The target is a bacterial ferric uptake transcriptional regulator of the Fur family.

Target sequence: MEQEVFKDMLRKKGLKVTNQRMLVLELMAERPGEHLTAEEIYDLARQSCPEIGLATIYRTVQVLVDLSVIDKVSFDDGFARYELGGFNRESGHHHHHAICSRCQKVFSFKGDLLDTLEQALLDTEGFMVTDHEVKLHGYCRECREKMEEDQDGK

Starting binder sequence: QKRFILLSEEDEEILDRGMDKYIKNRTREAIERYREYLRKEFANKSEEIREEFESFIDFLFEEFPQ

A model of the two together, with the target as the first chain:
Amino acid sequence: MEQEVFKDMLRKKGLKVTNQRMLVLELMAERPGEHLTAEEIYDLARQSCPEIGLATIYRTVQVLVDLSVIDKVSFDDGFARYELGGFNRESGHHHHHAICSRCQKVFSFKGDLLDTLEQALLDTEGFMVTDHEVKLHGYCRECREKMEEDQDGK
Amino acid sequence: QKRFILLSEEDEEILDRGMDKYIKNRTREAIERYREYLRKEFANKSEEIREEFESFIDFLFEEFPQ
């Protein structure tokens, strides 16, 4: 069902359609809402293709992330995880990231406000946004609360 | 940052052979040996190609935490 969509997406990004790229995209599509590590992707791929190489999987994941076909998500456990672009929510272009300047924890968030801004630009200026990237630096709740506690001299 | 440089099939084979040879476990030492191998194999390649495999090495360091 999604095979032609994946093929078109790869072609639009300038990637040759290969069995290993399709395998990675298809196994991720079978697990909507899951955030898979590269090792989990490798383990799943071996179930269908036992001879698939480790480099093939890791390199495929890197290429797909670099071209924004899949998204990289960081969690508190230190392992990067991956998801198909757009499957996590609605028609957003990218997941956005907020980075805590104190503990370096990375949070993913949806850019609903940017979708509204993009529509307003189209409506008022005739400018059609095709892509954007948002990266915010600040303090997570835990670090902000610790900084406020230190200032209060509790 | 976007990257659109794709390695040739020959260059991808170099990555594959090295990974099979050096990445027997998920250790920093294995990745460093792999990096040394790639630096040697790609020594005469363009800077853009060398940056591409260095980016892959950086990716592996992020994927294999100590």

All structures and effects on binding described here come from calculation, and none has been measured in an experiment.

The first variant carries F4Y, in the binder's N-terminal loop, and predicted binding is essentially unchanged. Tyrosine rests against target L67 as phenylalanine does, and binder L6 picks up a contact with target K16. The added hydroxyl brings no evident benefit, so the starting design remains the reference, the best design so far.

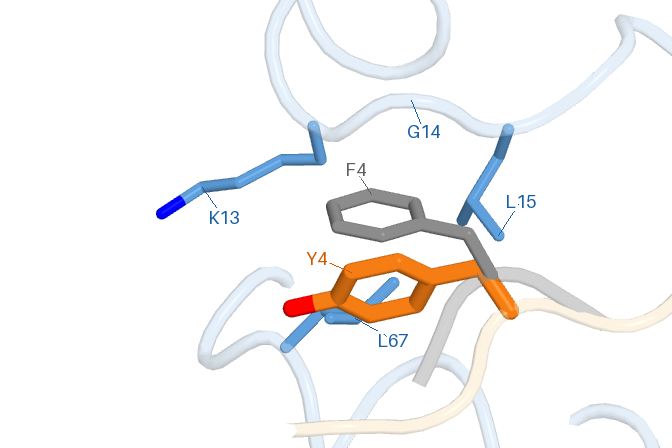
F4Y near target K13, G14, L15 and L67, with the old binder laid onto the new pose, the old side chain in gray, the new one in orange and target residues in blue. In every panel, a dashed line is a polar contact in that particular model; the discussion ignores those that don't recur across predictions.

F56H, in the binder's third helix, is predicted to destabilize the complex. F56 lies against Y58, R59 and Q62 of a target helix, whereas the histidine variant cannot be placed on the target with confidence. A smaller, more polar ring may cover that surface less well, though there is no reliable structure to confirm it.

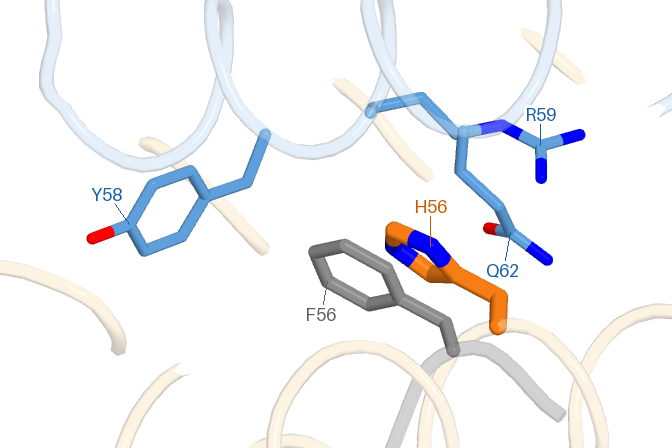
F56H with target Y58, R59 and Q62.

Combining E12D and M19F in the first helix with F56H also underperforms in silico. The shorter D12 gives up the salt bridge to target R59, while binder D16 forms one. F19 contacts target A55 and Y58 instead of L54 and A55. H56 stays against target R59 and hydrogen-bonds to Q62 but leaves Y58, and binder R26 and E52 lose packing contacts too. The cost cannot be divided among the substitutions, although F56H is already disfavored alone.

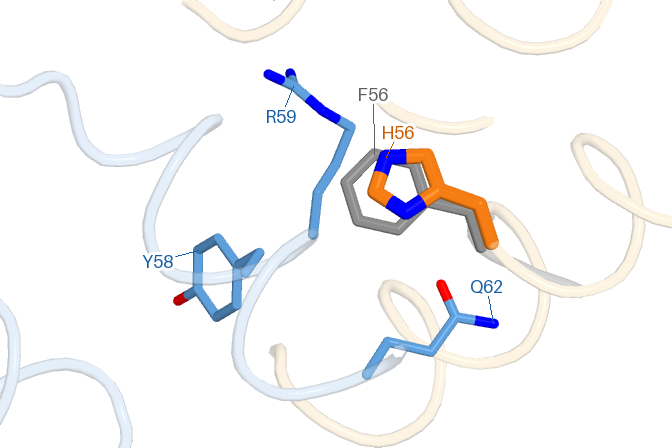
F56H in the three-substitution variant, with target Y58, R59 and Q62.

With F56Q, F59N and E63L together in the third helix, predicted binding is much weaker. All three original side chains lie against target Y58. Binder F59 also reaches target V61, Q62 and Y82, and E63 hydrogen-bonds to Y82. The variant has no dependable binding geometry. Replacing two aromatic rings with polar amides while removing a hydrogen-bond acceptor plausibly dismantles this patch.

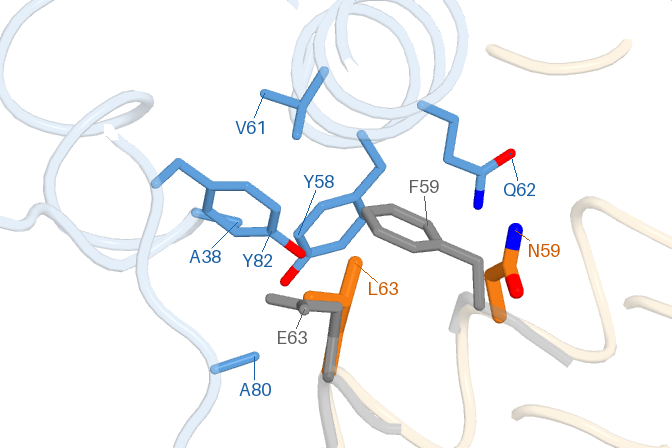
E63L and F59N with target A38, Y58, V61, Q62, A80 and Y82.

F59L on its own is strongly disfavored by the calculation, and again the binder's placement is uncertain. Leucine is hydrophobic, but it is smaller than phenylalanine and lacks a flat face. This suggests that the surface formed by target Y58, V61, Q62 and Y82 needs a particular shape as well as nonpolar character. The starting design is still the reference.

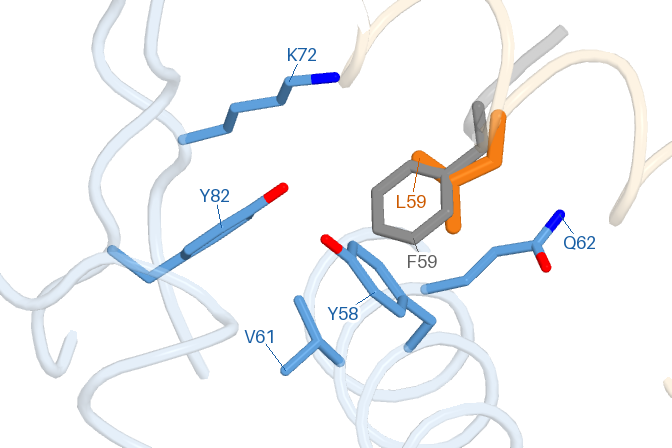
F59L with target Y58, V61, Q62, K72 and Y82.

The next variant joins I5A and L6D in the N-terminal loop with D16N in the first helix, and predicted binding is much stronger. Binder D16 only grazes target A55 and T56. N16 settles against target G53 and A55 and hydrogen-bonds to the backbone of L54, A55 and T56, as well as to the T56 side chain. An amide can both donate and accept hydrogen bonds, which may suit this exposed backbone better than a carboxylate does.

In the loop, L6 only skims target G14 and L15, whereas D6 lies against target K16 and forms a salt bridge with R21. A5 makes only slight contact. Binder E12 also gains a hydrogen bond to target T56, while R26 and E52 lose some packing. The new polar contacts probably explain the gain, but no substitution can be credited separately. All three are carried forward in the new reference.

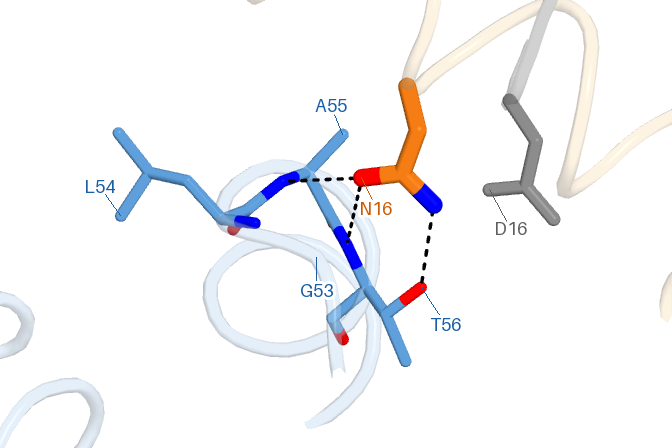
D16N with target G53, L54, A55 and T56.

Adding R3S, F4T and F56Y leaves predicted binding about the same. Binder position 3 has no persistent contact before or after, and T4 replaces a glancing contact with target V63 by a backbone hydrogen bond to R59. Y56 keeps target R59 but loses Y58 and Q62, while binder E52 packs against R59 again. Gains and losses may cancel, and the substitutions are not kept.

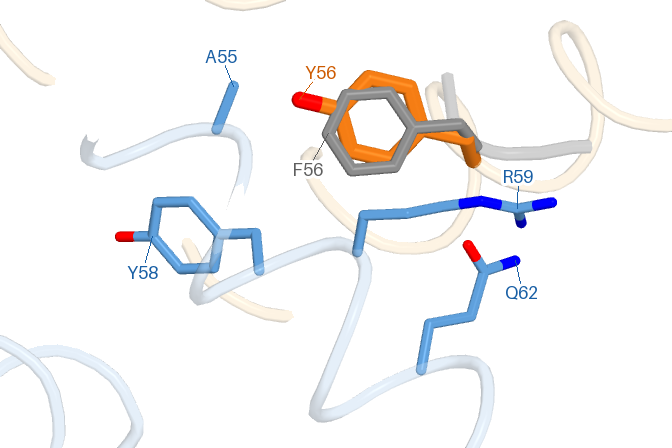
F56Y with target A55, Y58, R59 and Q62.

The calculation disfavors F59Y. Tyrosine retains target Y58 and Q62 and adds a hydrogen bond to Y82, but it loses V61, and binder P65 comes away from target G78. The hydrogen bond apparently does not repay the cost of fitting a hydroxyl into this site.

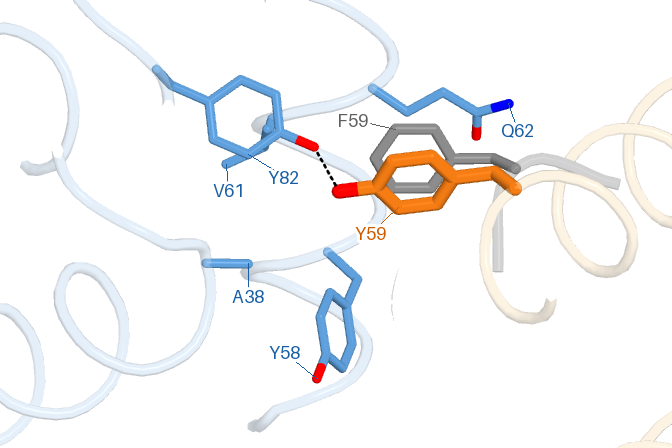
F59Y with target A38, Y58, V61, Q62 and Y82.

F56L, L60F and P65Y, in the third helix and the loop after it, are together predicted to destabilize the complex greatly. L56 keeps target Y58 and R59 but loses Q62. F60 contacts target Y58 as leucine does, and Y65 finds no lasting partner where proline sits against target G78. Losing an aromatic ring and the proline's rigidity could both matter, but this variant cannot separate them.

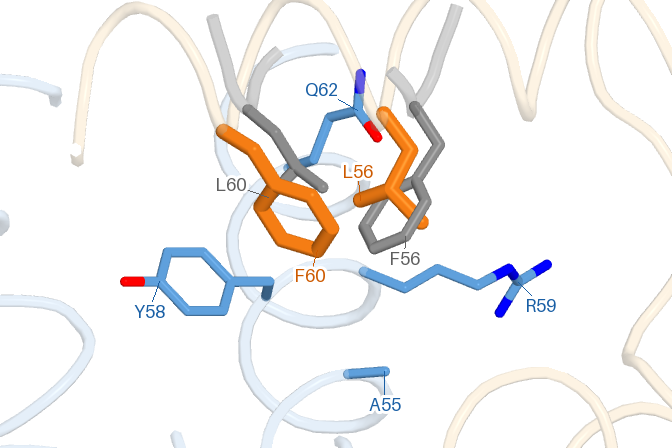
F56L and L60F with target A55, Y58, R59 and Q62.

A variant with N16K, F56L and E63S underperforms in silico by a wide margin. The binder shifts on the target, and the long, charged K16 keeps none of the asparagine's contacts. S63 loses the glutamate's packing on target Y58 and Y82, its hydrogen bond to Y82 and its salt bridge with K72. L56 contacts target Y58 and Q62 but not R59, and binder E12 leaves T56. Disrupting polar anchors on two helices at once is a likely cause.

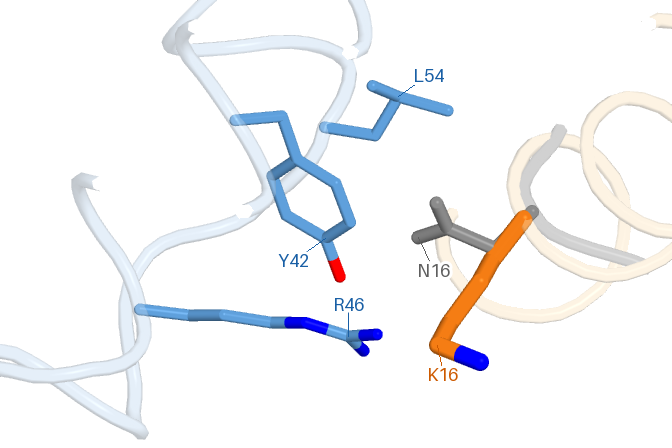
N16K near target Y42, R46 and L54, with the old binder laid onto the new pose.

With L60F alone, predicted binding is weaker. Both leucine and phenylalanine pack against target Y58, so the contacts do not explain the loss. The larger ring may fit poorly among the binder side chains already gathered around that tyrosine.

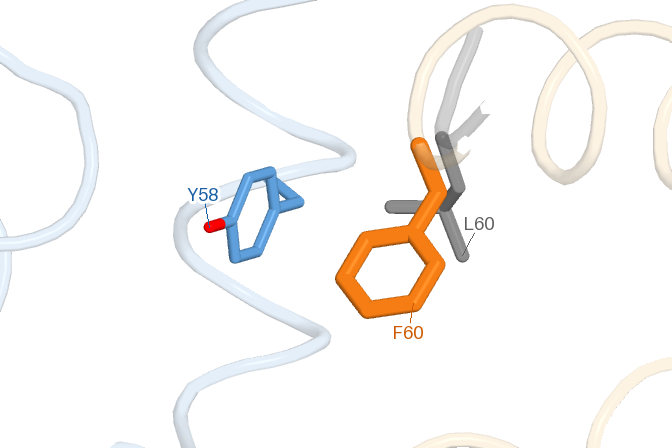
L60F with target Y58.

F59W is predicted to destabilize the complex. Tryptophan still reaches target Y58, V61 and Q62, but binder E63 no longer packs on Y58, perhaps because the bulkier ring crowds it. With leucine and tyrosine also disfavored, this site appears closely matched to phenylalanine.

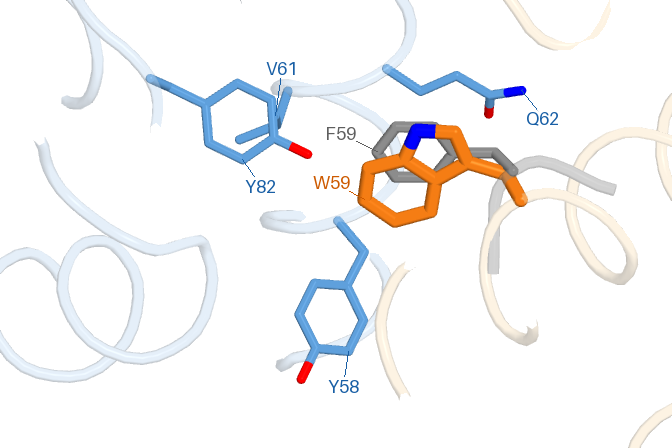
F59W with target Y58, V61, Q62 and Y82.

F4Y, now made on the reference containing A5, D6 and N16, outperforms that reference in silico. F4 brushes target V63 and Y4 brushes target R59, and such marginal contacts offer no clear explanation. The same substitution is neutral in the starting design, so its value seems to depend on the surrounding sequence. Y4 is carried forward, and this variant becomes the reference.

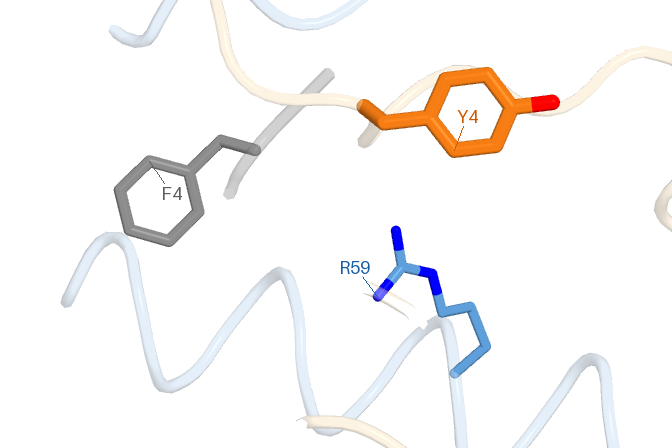
F4Y near target R59, with the old binder laid onto the new pose.

A5Q and N16Q, together with Y34W in the second helix, are heavily disfavored by the calculation. Glutamine at binder position 16 keeps target A55 and the hydrogen bond to the T56 side chain, but loses G53 and the hydrogen bonds to the backbone. Q5 and W34 lose the faint contacts of their predecessors. Binder E12 moves from target T56 to R59, and M19 leaves L54. The extra methylene may put the amide out of register with the target backbone, although the other substitutions could contribute.

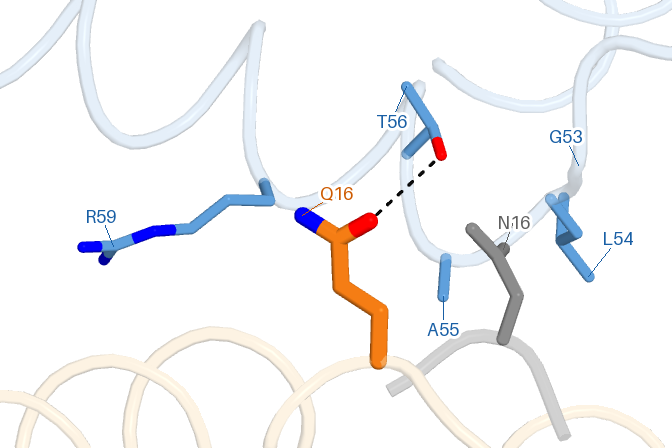
N16Q with target G53, L54, A55, T56 and R59.

When F56H is made on the current reference, predicted binding is again weaker. Histidine contacts target A55 and R59, where phenylalanine contacts Y58 and R59. New contacts from binder E12 and L15 to target R59 do not make up the difference. Since the variant containing Y56 also loses Y58 yet holds level, ring size and polarity may matter more than that particular contact.

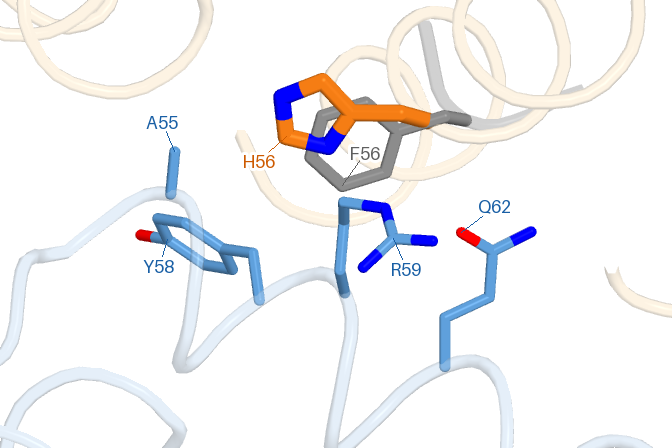
F56H with target A55, Y58, R59 and Q62.

E12D, K24R and S55A together have no appreciable effect on predicted binding. D12 preserves the packing and hydrogen bond that E12 makes with target T56, and binder position 24 stays off the interface. Binder A55 loses the serine's hydrogen bonds to target Q62, which suggests that they are dispensable in this combination. The reference is unchanged.

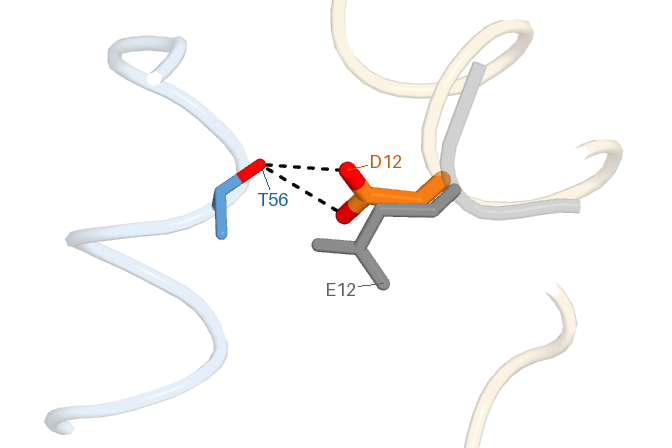
E12D with target T56.

R28S, in the second helix, is neutral in the calculation. Neither side chain has a sustained contact with the target, so little change would be expected. A salt bridge appears between binder E63 and target K72 without a discernible benefit, and R28 is retained.

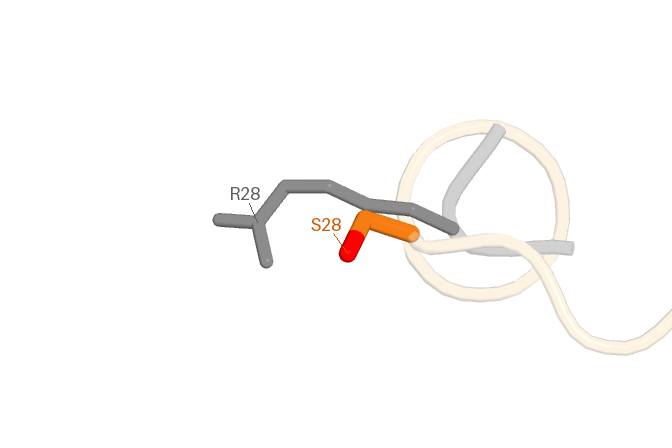
R28S, with no target residue close enough to be drawn.

The M19F variant performs about as well as the reference in silico. Phenylalanine keeps the methionine's contacts with target L54 and A55 and extends to Y58, while binder E12 loses its packing on target T56. This site seems to have room for a larger hydrophobic group without rewarding it, so M19 stays.

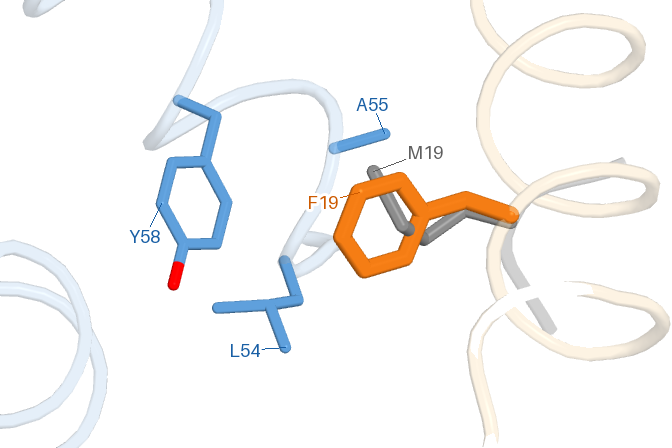
M19F with target L54, A55 and Y58.

A5D, N16I and E63F are together predicted to destabilize the complex substantially. I16 lies against target A55 and R59, but its side chain cannot form the asparagine's hydrogen bonds. F63 packs on target A38, Y58 and Y82 without hydrogen-bonding to Y82, and D5 has no stable contact. Binder E12 again trades target T56 for R59, and M19 loses L54. The added nonpolar contact seems a poor replacement for the polar network, though the individual costs are unknown.

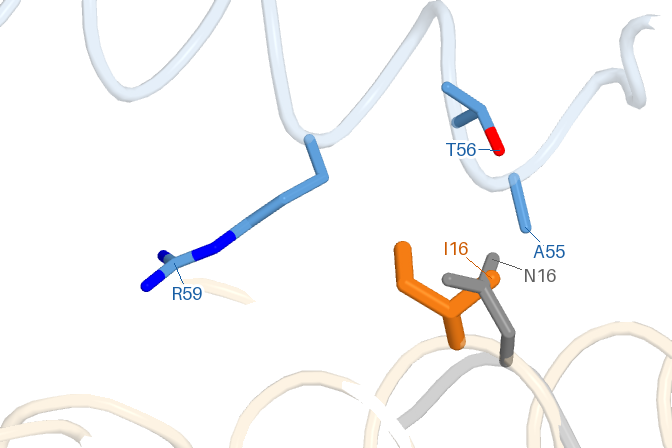
N16I near target A55, T56 and R59, with the old binder laid onto the new pose.

The best design overall carries F4Y, I5A, L6D and D16N. Its predicted binding is much stronger than that of the starting design, and its interface is modelled with confidence.

Final binder sequence: QKRYADLSEEDEEILNRGMDKYIKNRTREAIERYREYLRKEFANKSEEIREEFESFIDFLFEEFPQ

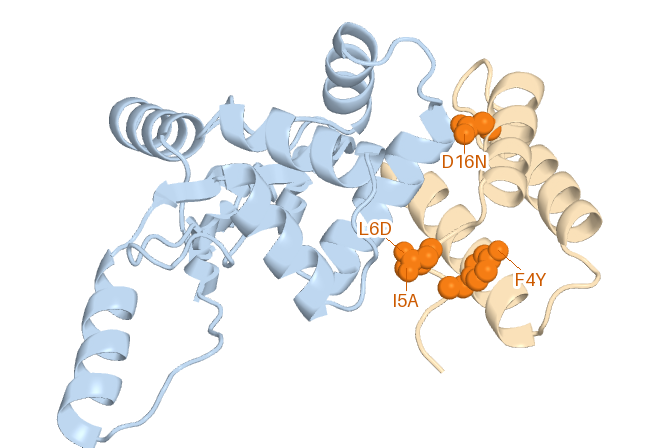
The whole final complex, with the target in pale blue, the binder in pale orange and side chains that differ from the start as orange spheres.

The predictions favor a binder that surrounds target Y58 with closely fitting hydrophobic side chains, here F56, F59, L60 and F64. Binder position 59 is the most clearly selective, preferring phenylalanine to leucine, tyrosine and tryptophan. Position 56 favors phenylalanine over histidine, with tyrosine tolerated in one combination, and position 60 favors leucine over phenylalanine. At position 19, either methionine or phenylalanine can cover target L54 and A55.

The favored designs also place a short amide, binder N16, against the backbone of target L54, A55 and T56, with an acidic residue at position 12 hydrogen-bonding to T56. Binder D6 pairs with target R21, and E63 hydrogen-bonds to target Y82. Every variant that replaces N16 or E63 fares much worse in the calculation, though each carries other substitutions too. Salt bridges from binder R3, R26, E52 and E62 to target D66, E39, R59 and K72, respectively, complete the modelled interface, but their individual worth is not established. Tyrosine at position 4 helps only in the later background, and positions 24 and 28 appear permissive.

The predictions argue against resizing the side chains at binder positions 59 and 60, putting histidine at 56, or trading the hydrogen bonds of N16 and E63 for extra bulk.